Antibody mutations against a plant uL30-like protein

The target is a seed plant protein containing the ferredoxin-like fold of large ribosomal subunit protein uL30.

Target sequence: MSAVSELDFVRMKNRVKLRKSTLSNPESKLLFVIRIHGSKDMHPRTRKTLHLLRLRQIFDGVFLKANQATLNMLLRVEPFVTYGYPNLKNVKELVYKKGTGKVDKQRVPLTDNNLIEQALGSHGVICLEDIVHEIATVGPHFKETTSFLYPFKLKKPEDGVLHKKKRPYKDGGDTGNREDKINDLISMMN

The binder is an antibody Fv, and its starting chains are: VH: EVQLVQSGAEVKKPGASVKVSCKASGYDFIDVLYHWVRQAPGQGLEWIGYILLLLGLITYRRKFQGRVTMTADTSTSTVYMELSSLRSEDTAVYYCAREDEDISSYGFAYWGQGTLVTVSS VL: DVQVTQSPSSLSASVGDRVTITCRSSQSLTDSDGINYLSWYLHKPGKAPQLLIYEASNRASGVPDRFSGSGSGTDFTLTISSLQPEDFATYYCQQSDDDPLTFGQGTKVEIK

Predicted complex (target, then binder):
């Protein structure tokens, strides 16, 4: 029996390609990523990467720090997500309107600053405004702050907003980096 | 073929540290999860944590937070787990394990042979 | 933390017997796409654990047909249809839905 399967060969090619296509200088420190396609025809490696990003359901959204590692993940999942550079208005509106935190392993709306202080107070994050600040500035406690938050559950956009084609945004489709245009989509889905 | 070869058995005194190595071979080193699991005598399997080099992701089980450090050396395709402030209850066989990236779940398809760490005075 | 509990803790059986082991999770391990984040392992003293079943029902490479897994949500079952001499071991279920990853306490299958 061959020691190398067809599947193993595909893995090697995909991994080498991913490494070679990484970006060296992102345009913004902050990304907002939205899952816009389901699991149909999804490679297991892509599914694992979405799981690591906590994008388990269609229309889940997460904030990411833009660096080489996260951009490599985004290349791998690109056919299933769209992302871009959220402005301060949308960061604030997402957190205030749809922000939920992990309290006793349950999704709890952030209506009480005491819950925030109990979870993040050791990092100097004690209120909703501190959460917005840490996210918007990609502060020193960005990881702890975003890990406390559950992924944002966004609403399905109106018909015609997404073209329902697996083509990149730059080519007239929906996927990949849409830069500042992500803010239009966030406003529609928040 | 994926193979995980671990360093040899260690005997340590309480309060010392141990660093167990796991040399990986196969198609990809930095783009899969590597897990550490231990089994103390007479006990079940206990997950310690994982590392994914490509994304800089490291996660430790809470009870080991502060005492465990996972690192890697990409030039030798080796992952490490260091456990400090050793106690007698840390006596166990320590395994490294690797996922198969074509399995949608995180099943541990590949395991090292195990490293016995004995902590005694 | 997600807890997984196996039943029974041990059992005695003869070669040829049908053996059933259950694993119950404190939360659903099934995602919206129907993927079950539950695995089964076989472990013998002095050897590394061996993956038997992934995604609750799929046999790992090289695992004999007598091993099968089923279930979804919170309740899962490993079945050995006709026990062989090499199957006397400790079996573990393991959830991979949420960190920390957790193993069941184990089920020791002994020869009668």
């Amino acid at each position: 029996m061959s020691a190398v399967s067809e599947l193993d060969f595909v893995r090697m090619k995909n991994r080498v390609k991913l490494r070679k296509s990484t970006l060296s200088n992102p345009e913004s420190k902050l990304l907002f990523v939205i899952r816009i396609h389901g699991s149909k025809d999804m490679h297991p490696r892509t599914r694992k990467t979405l799981h690591l990003l906590r994008l388990r359901q269609i229309f889940d959204g997460v904030f990411l720090k833009a660096n080489q590692a996260t951009l490599n993940m985004l290349l791998r999942v690109e056919p299933f997500v769209t992302y871009g550079y959220p402005n301060l208005k949308n960061v604030k509106e997402l957190v205030y309107k749809k922000g939920t935190g992990k309290v006793d392993k349950q999704r709890v709306p952030l209506t009480d600053n005491n819950l925030i202080e109990q979870a993040l107070g050791s990092h100097g994050v004690i209120c909703l405004e501190d959460i917005v600040h840490e996210i918007a500035t990609v502060g020193p406690h960005f990881k702890e702050t975003t890990s406390f938050l559950y992924p944002f559950k966004l609403k399905k956009p109106e018909d015609g907003v997404l073209h329902k084609k697996k083509r990149p945004y730059k080519d007239g489709g929906d996927t990949g980096n849409r830069e500042d245009k992500i803010n239009d989509l966030i406003s529609m889905m928040n | 073929e994926v193979q995980l070869v671990q360093s040899g058995a260690e005997v340590k005194k309480p309060g010392a540290s141990v660093k167990v190595s796991c040399k990986a071979s196969g198609y990809d080193f930095i783009d899969v999860l590597y897990h550490w699991v231990r089994q103390a005598p007479g006990q079940g399997l206990e997950w310690i944590g994982y590392i994914l080099l490509l994304l800089g992701l490291i996660t430790y089980r809470r009870k080991f937070q502060g005492r465990v450090t996972m690192t890697a050396d990409t030039s030798t395709s080796t992952v490490y787990m260091e456990l400090s402030s050793l106690r007698s209850e840390d006596t166990a066989v320590y395994y490294c394990a690797r996922e198969d990236e074509d399995i949608s779940s995180y099943g541990f398809a590949y395991w090292g042979q195990g490293t016995l760490v004995t902590v005694s005075s | 933390d997600v807890q997984v509990t196996q039943s029974p803790s041990s059992l005695s059986a003869s070669v040829g017997d049908r053996v059933t082991i259950t694993c119950r999770s404190s939360q659903s391990l099934t995602d919206s796409d129907g993927i079950n984040y539950l695995s089964w392992y076989l472990h013998k003293p002095g050897k590394a654990p061996q993956l038997l079943i992934y995604e609750a029902s799929n046999r790992a490479s090289g695992v004999p047909d007598r091993f099968s897994g089923s279930g979804s949500g919170t309740d899962f079952t490993l079945t050995i249809s006709s026990l062989q001499p090499e199957d006397f071991a400790t079996y573990y279920c393991q959830q991979s839905d949420d960190d920390p990853l957790t193993f069941g306490q184990g089920t020791k299958v002994e020869i009668k």

The site centres on helical residues from Pro44 to Leu52 and from Ala69 to Arg76, with a loop carrying Arg56, Gln57 and Ile58. Numbering is sequential along each chain. Antibody residues are marked heavy or light, and unmarked residues are the target's.

All structures and binding outcomes here are computed predictions, not laboratory measurements. Each trial makes one mutation in the template, the best design so far.

1. The starting design cannot be placed reliably on the target, so its contacts are unknown. Does changing heavy glutamate 101 to aspartate worsen predicted binding? No, it is about equivalent, and the template stays. The aspartate rests against Arg45 and forms a salt bridge with it, to no evident advantage.

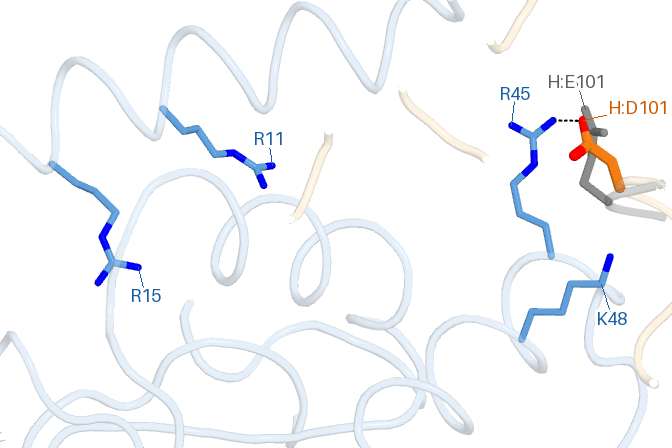
Heavy glutamate 101 to aspartate near Arg45 and Lys48, with the old side chain gray, the new one orange and target residues blue. Dashes in these pictures mark polar contacts in a single prediction; the text counts only contacts that most of the models share.

2. Is modelled binding diminished when heavy aspartate 31 goes to arginine? Yes, it is diminished. This variant has no dependable pose either, so repulsion from the positively charged site is only a guess.

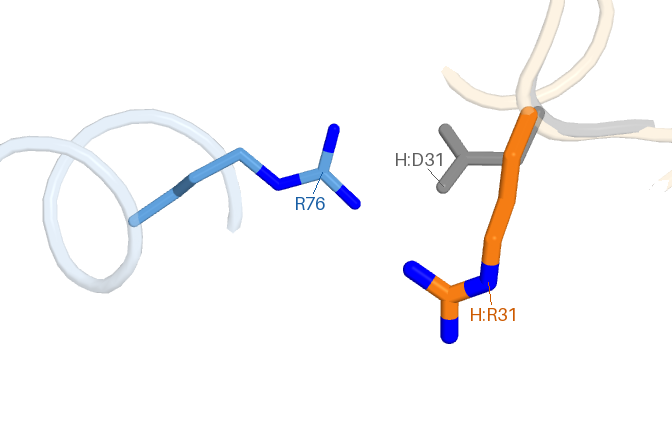
Heavy aspartate 31 to arginine near Arg76, with the old binder overlaid on the new pose.

3. Would you expect heavy aspartate 31 to serine to hold the target more firmly? No, about as firmly, by prediction. Serine only brushes Arg45 and Arg76. In this template, removing the negative charge seems easier to tolerate than reversing it.

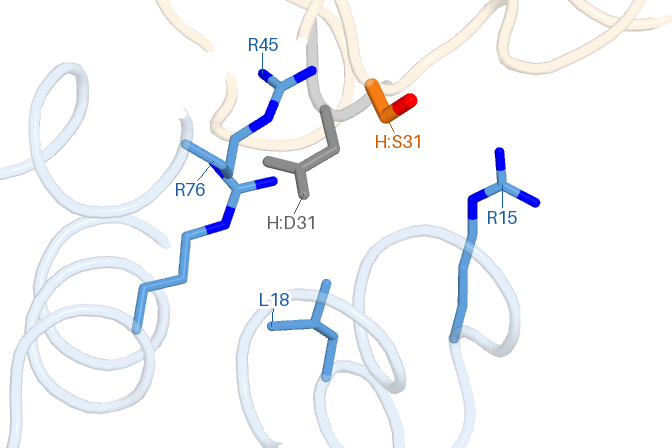
Heavy aspartate 31 to serine, with Arg45 and Arg76.

4. Up, down or flat: where does predicted binding go after light aspartate 31 to glutamine? Down. Losing an acid may matter against so basic a site, but there is no reliable pose to explain the result.

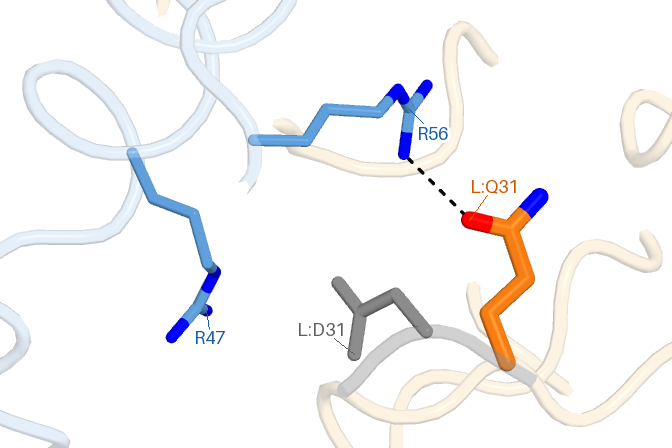
Light aspartate 31 to glutamine, with Arg47 and Arg56.

5. Will heavy tyrosine 50 to phenylalanine let the antibody engage more strongly? No, about as strongly in the model. The ring grazes Leu52, and the missing hydroxyl appears to matter little.

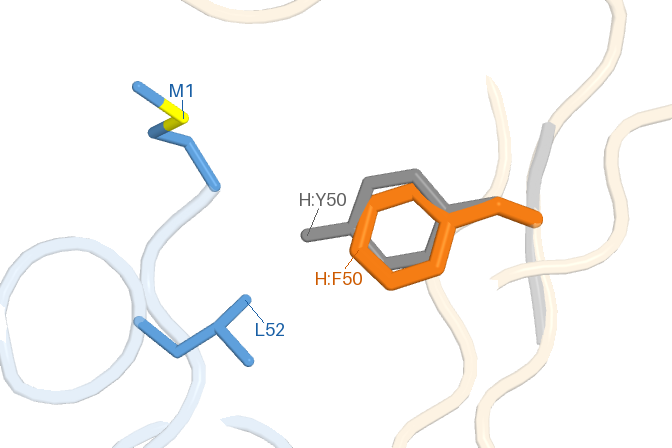
Heavy tyrosine 50 to phenylalanine near Leu52, with the old binder overlaid on the new pose.

6. How does predicted affinity respond to heavy tyrosine 106 to isoleucine, in CDR-H3? It rises sharply, and this variant becomes the template. The antibody now has a credible pose, with the isoleucine against Lys48 and Leu52. A compact, branched hydrocarbon probably fits this helix face better than a large aromatic ring.

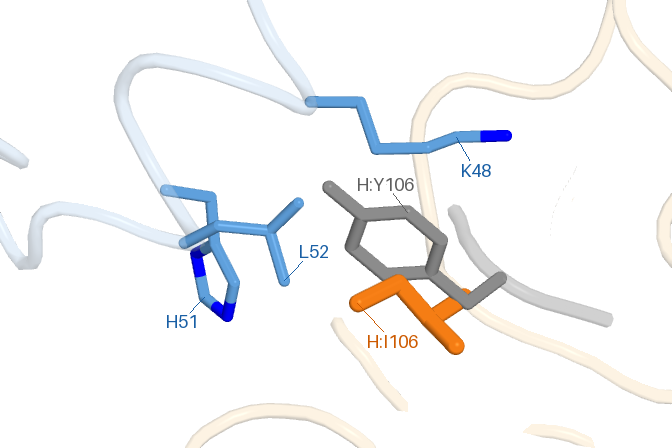
Heavy tyrosine 106 to isoleucine, overlaid on the new pose, with Lys48, His51 and Leu52.

7. In the new template, heavy Asp31 lies against Arg45 and forms salt bridges with Arg45 and Arg76. Is predicted binding worse with heavy aspartate 31 to tryptophan? Yes, far worse. The antibody can no longer be placed with confidence, plausibly because a bulky neutral ring cannot replace those charge pairs.

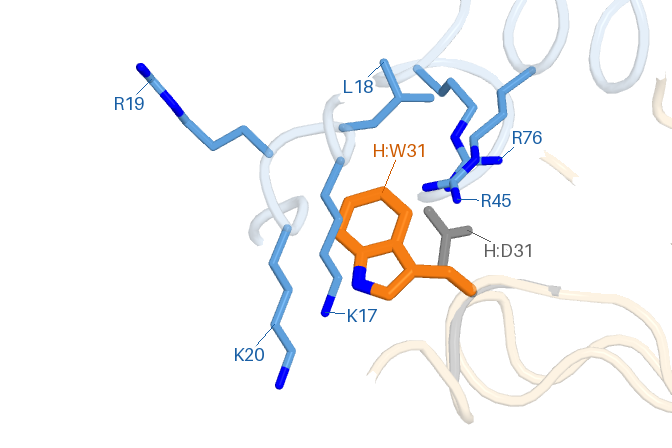
Heavy aspartate 31 to tryptophan, overlaid on the earlier pose, with Arg45 and Arg76.

8. Take the same arginine-bridging residue and change heavy aspartate 31 to glutamate. Is computed binding diminished? Probably so. Glutamate only skims Arg76 and the pose shifts. Light Gln3 leaves Lys105 and light Asp31 leaves Arg56, although the light Asp1 backbone gains a hydrogen bond to Lys105. Side chain length seems to matter here as well as charge.

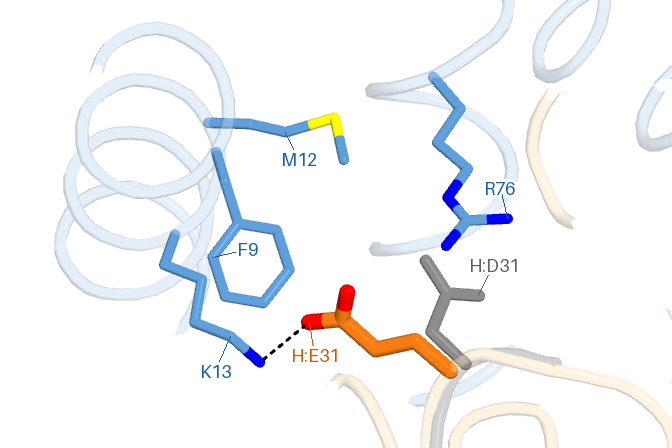
Heavy aspartate 31 to glutamate, overlaid on the new pose, with Arg76.

9. Heavy Glu101 now makes glancing contact with Pro44 and Arg45. Do you think heavy glutamate 101 to aspartate gives this template a firmer hold? No, the predicted hold is less firm. Aspartate forms a salt bridge with Arg45, but the pose moves, parting heavy Ile106 from Leu52, light Gln3 from Lys105 and light Asp31 from Arg56. The bridge apparently does not repay the lost packing.

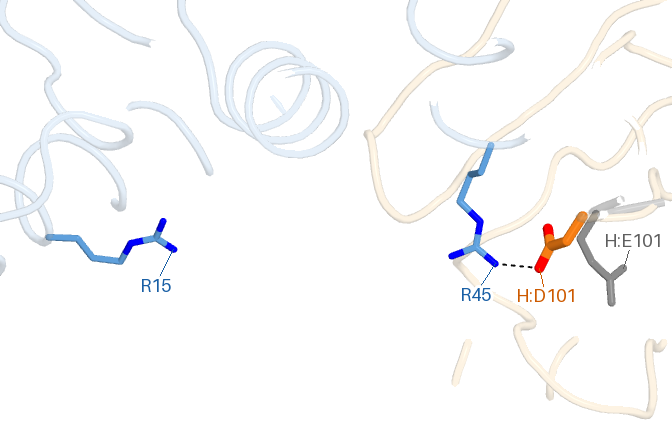
Heavy glutamate 101 to aspartate, with Arg15 and Arg45.

10. Heavy Leu54 lightly touches Asn72 and Arg76. Is predicted binding up, down or flat after heavy leucine 54 to lysine? Up, and the mutation joins the template. The contacts do not explain this: lysine sits near the like charge of Arg76, and heavy Leu55 loses its packing with Asn72. Perhaps a polar residue suits this spot better than a poorly buried leucine.

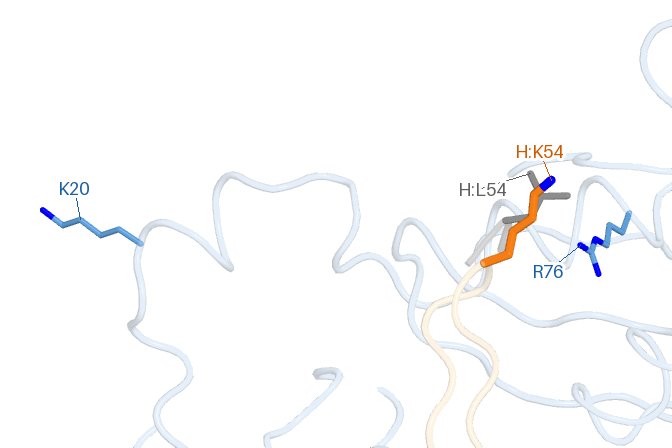
Heavy leucine 54 to lysine, with Lys20 and Arg76.

11. With that lysine beside Arg76, will heavy lysine 54 to glutamate engage the target more strongly? No, about as strongly by prediction, so lysine stays. Glutamate forms salt bridges with Arg45 and Arg76, but the pose shifts and heavy Asp31 loses its own bridge to Arg76. The acids may compete for a partner. Since opposite charges fare alike, polarity may count for more than sign.

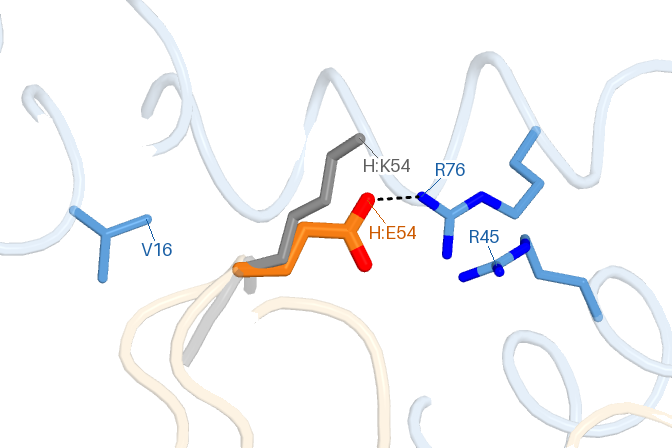
Heavy lysine 54 to glutamate, overlaid on the new pose, with Arg45 and Arg76.

12. Light Ser32 nestles against Gln57 and Ile58. Its backbone hydrogen bonds to Gln57 and the Arg56 backbone, and its hydroxyl to Gln57 and the Ile58 backbone. What does light serine 32 to isoleucine do to predicted affinity? It falls. Isoleucine keeps only the packing with Gln57, while light Thr30 loses its backbone bond to Gln57 and heavy Ile106 loses contact with His51. A small hydroxyl side chain likely lets the antibody and target loops meet closely.

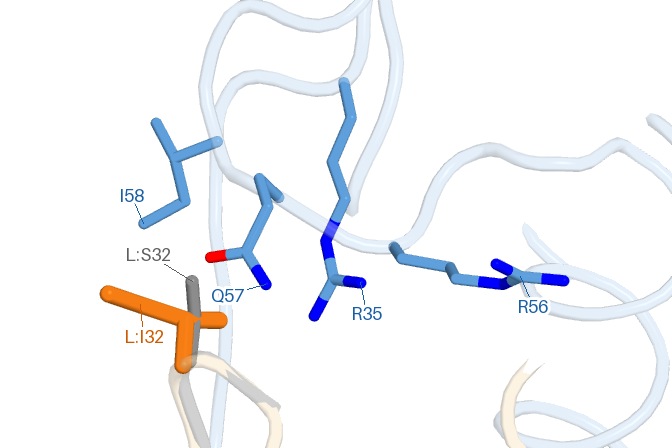
Light serine 32 to isoleucine, overlaid on the new pose, with Arg56, Gln57 and Ile58.

13. Heavy Leu57 leans on Met73. Does heavy leucine 57 to glycine make a worse binder in the model? Yes, much worse, and no trustworthy pose remains. Glycine removes a hydrophobic side chain and may also loosen CDR-H2; either could account for the drop.

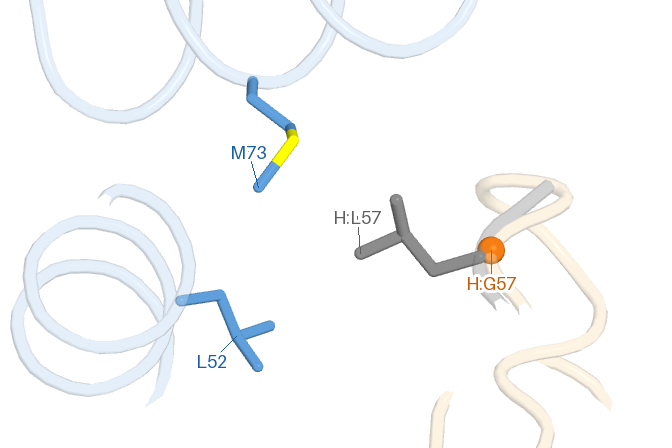
Heavy leucine 57 to glycine, overlaid on the earlier pose, with Leu52 and Met73.

14. Light Asp97 meets Arg56 through packing and a salt bridge, and its backbone hydrogen bonds to His51 and Arg56. Is predicted binding diminished by light aspartate 97 to tyrosine? No, it is enhanced, and the mutation is carried forward. Tyrosine keeps the packing and backbone bond with Arg56 and adds a hydrogen bond to Gln57. His51 gains a hydrogen bond with light Asp99 but loses contact with light Tyr37. The new bonds seem to outweigh the losses, salt bridge included.

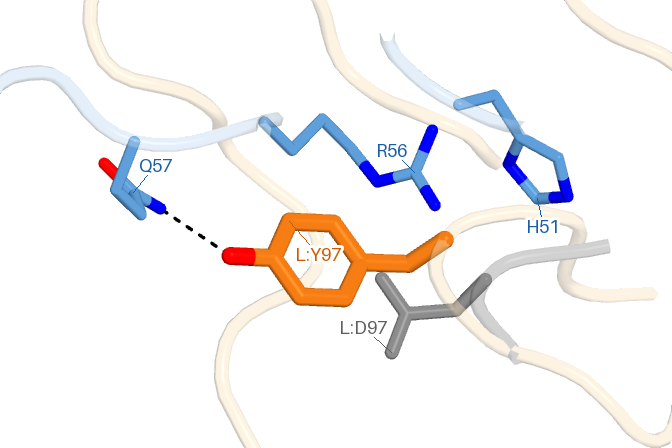
Light aspartate 97 to tyrosine, with His51, Arg56 and Gln57.

15. Heavy Leu55 sits against Ala69 and Met73. Would you expect a firmer grip from heavy leucine 55 to phenylalanine? No, the modelled grip is about as firm, and leucine stays. The ring contacts Asn72, Met73 and Arg76, and heavy Leu57 reaches Leu52. This patch appears to accept either hydrophobic shape.

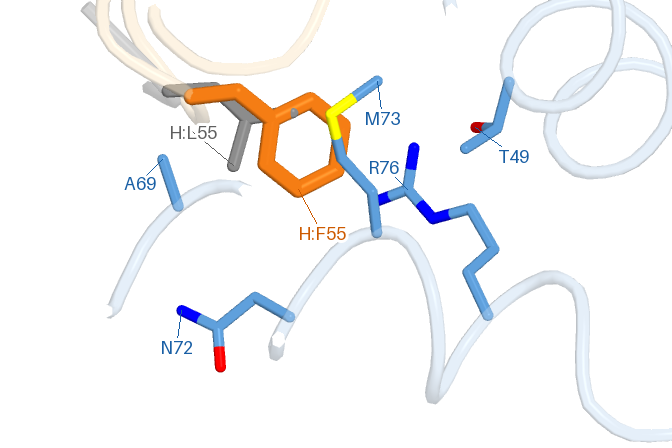
Heavy leucine 55 to phenylalanine, with Ala69, Asn72, Met73 and Arg76.

16. Light Tyr37 rests on Arg56. Up, down or flat: predicted binding after light tyrosine 37 to tryptophan? Flat, so tyrosine stays. In a shifted pose, tryptophan lies against Arg47 and His51, heavy Leu33 and heavy Leu57 meet Leu52, and the heavy Ile58 backbone bonds to Lys143. However, light Asp31 loses its salt bridge with Arg47, and light Asp99 its bond to His51. Gains and losses presumably cancel.

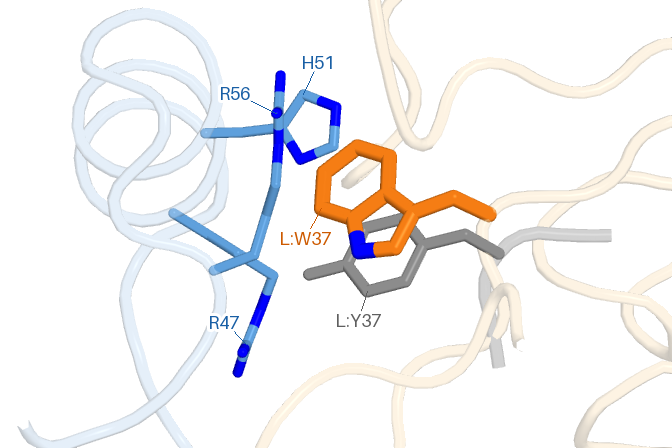
Light tyrosine 37 to tryptophan, with Arg47, His51 and Arg56.

The best design of the series combines heavy tyrosine 106 to isoleucine, heavy leucine 54 to lysine and light aspartate 97 to tyrosine. It is predicted to bind far better than the start, with a confidently modelled interface.

Its sequence: VH: EVQLVQSGAEVKKPGASVKVSCKASGYDFIDVLYHWVRQAPGQGLEWIGYILLKLGLITYRRKFQGRVTMTADTSTSTVYMELSSLRSEDTAVYYCAREDEDISSIGFAYWGQGTLVTVSS VL: DVQVTQSPSSLSASVGDRVTITCRSSQSLTDSDGINYLSWYLHKPGKAPQLLIYEASNRASGVPDRFSGSGSGTDFTLTISSLQPEDFATYYCQQSYDDPLTFGQGTKVEIK

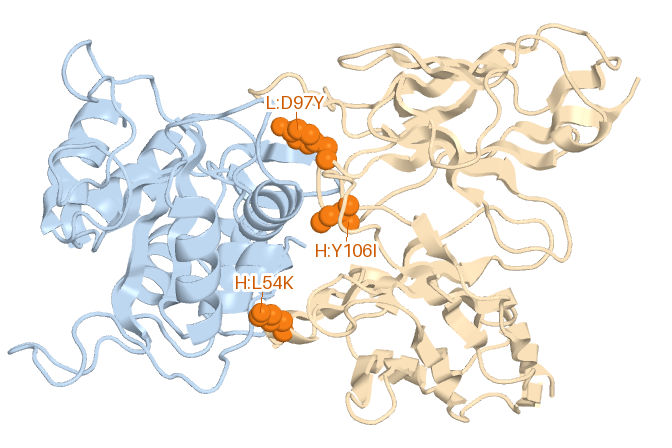
The whole final complex, with the target pale blue, the antibody pale orange and the mutated side chains as orange spheres.

So what does this target want? On the heavy chain, the predictions favor a compact hydrophobic residue at 106 against the helix bearing His51, and a leucine at 57 against Met73. Once heavy Ile106 is present, they favor a short acid at heavy 31, pairing with Arg45 and Arg76. Heavy 54 does better with either charge than with leucine, and heavy 55 accepts leucine or phenylalanine.

On the light chain, they favor serine at 32 and tyrosine at 97, hydrogen bonding to the target loop around Gln57, and aspartate at 31 beside Arg47.

They argue against tryptophan or arginine at heavy 31, glycine at heavy 57 and isoleucine at light 32. They also caution against adding salt bridges for their own sake: even on this basic surface, a new charge pair can bring no predicted gain when other contacts give way.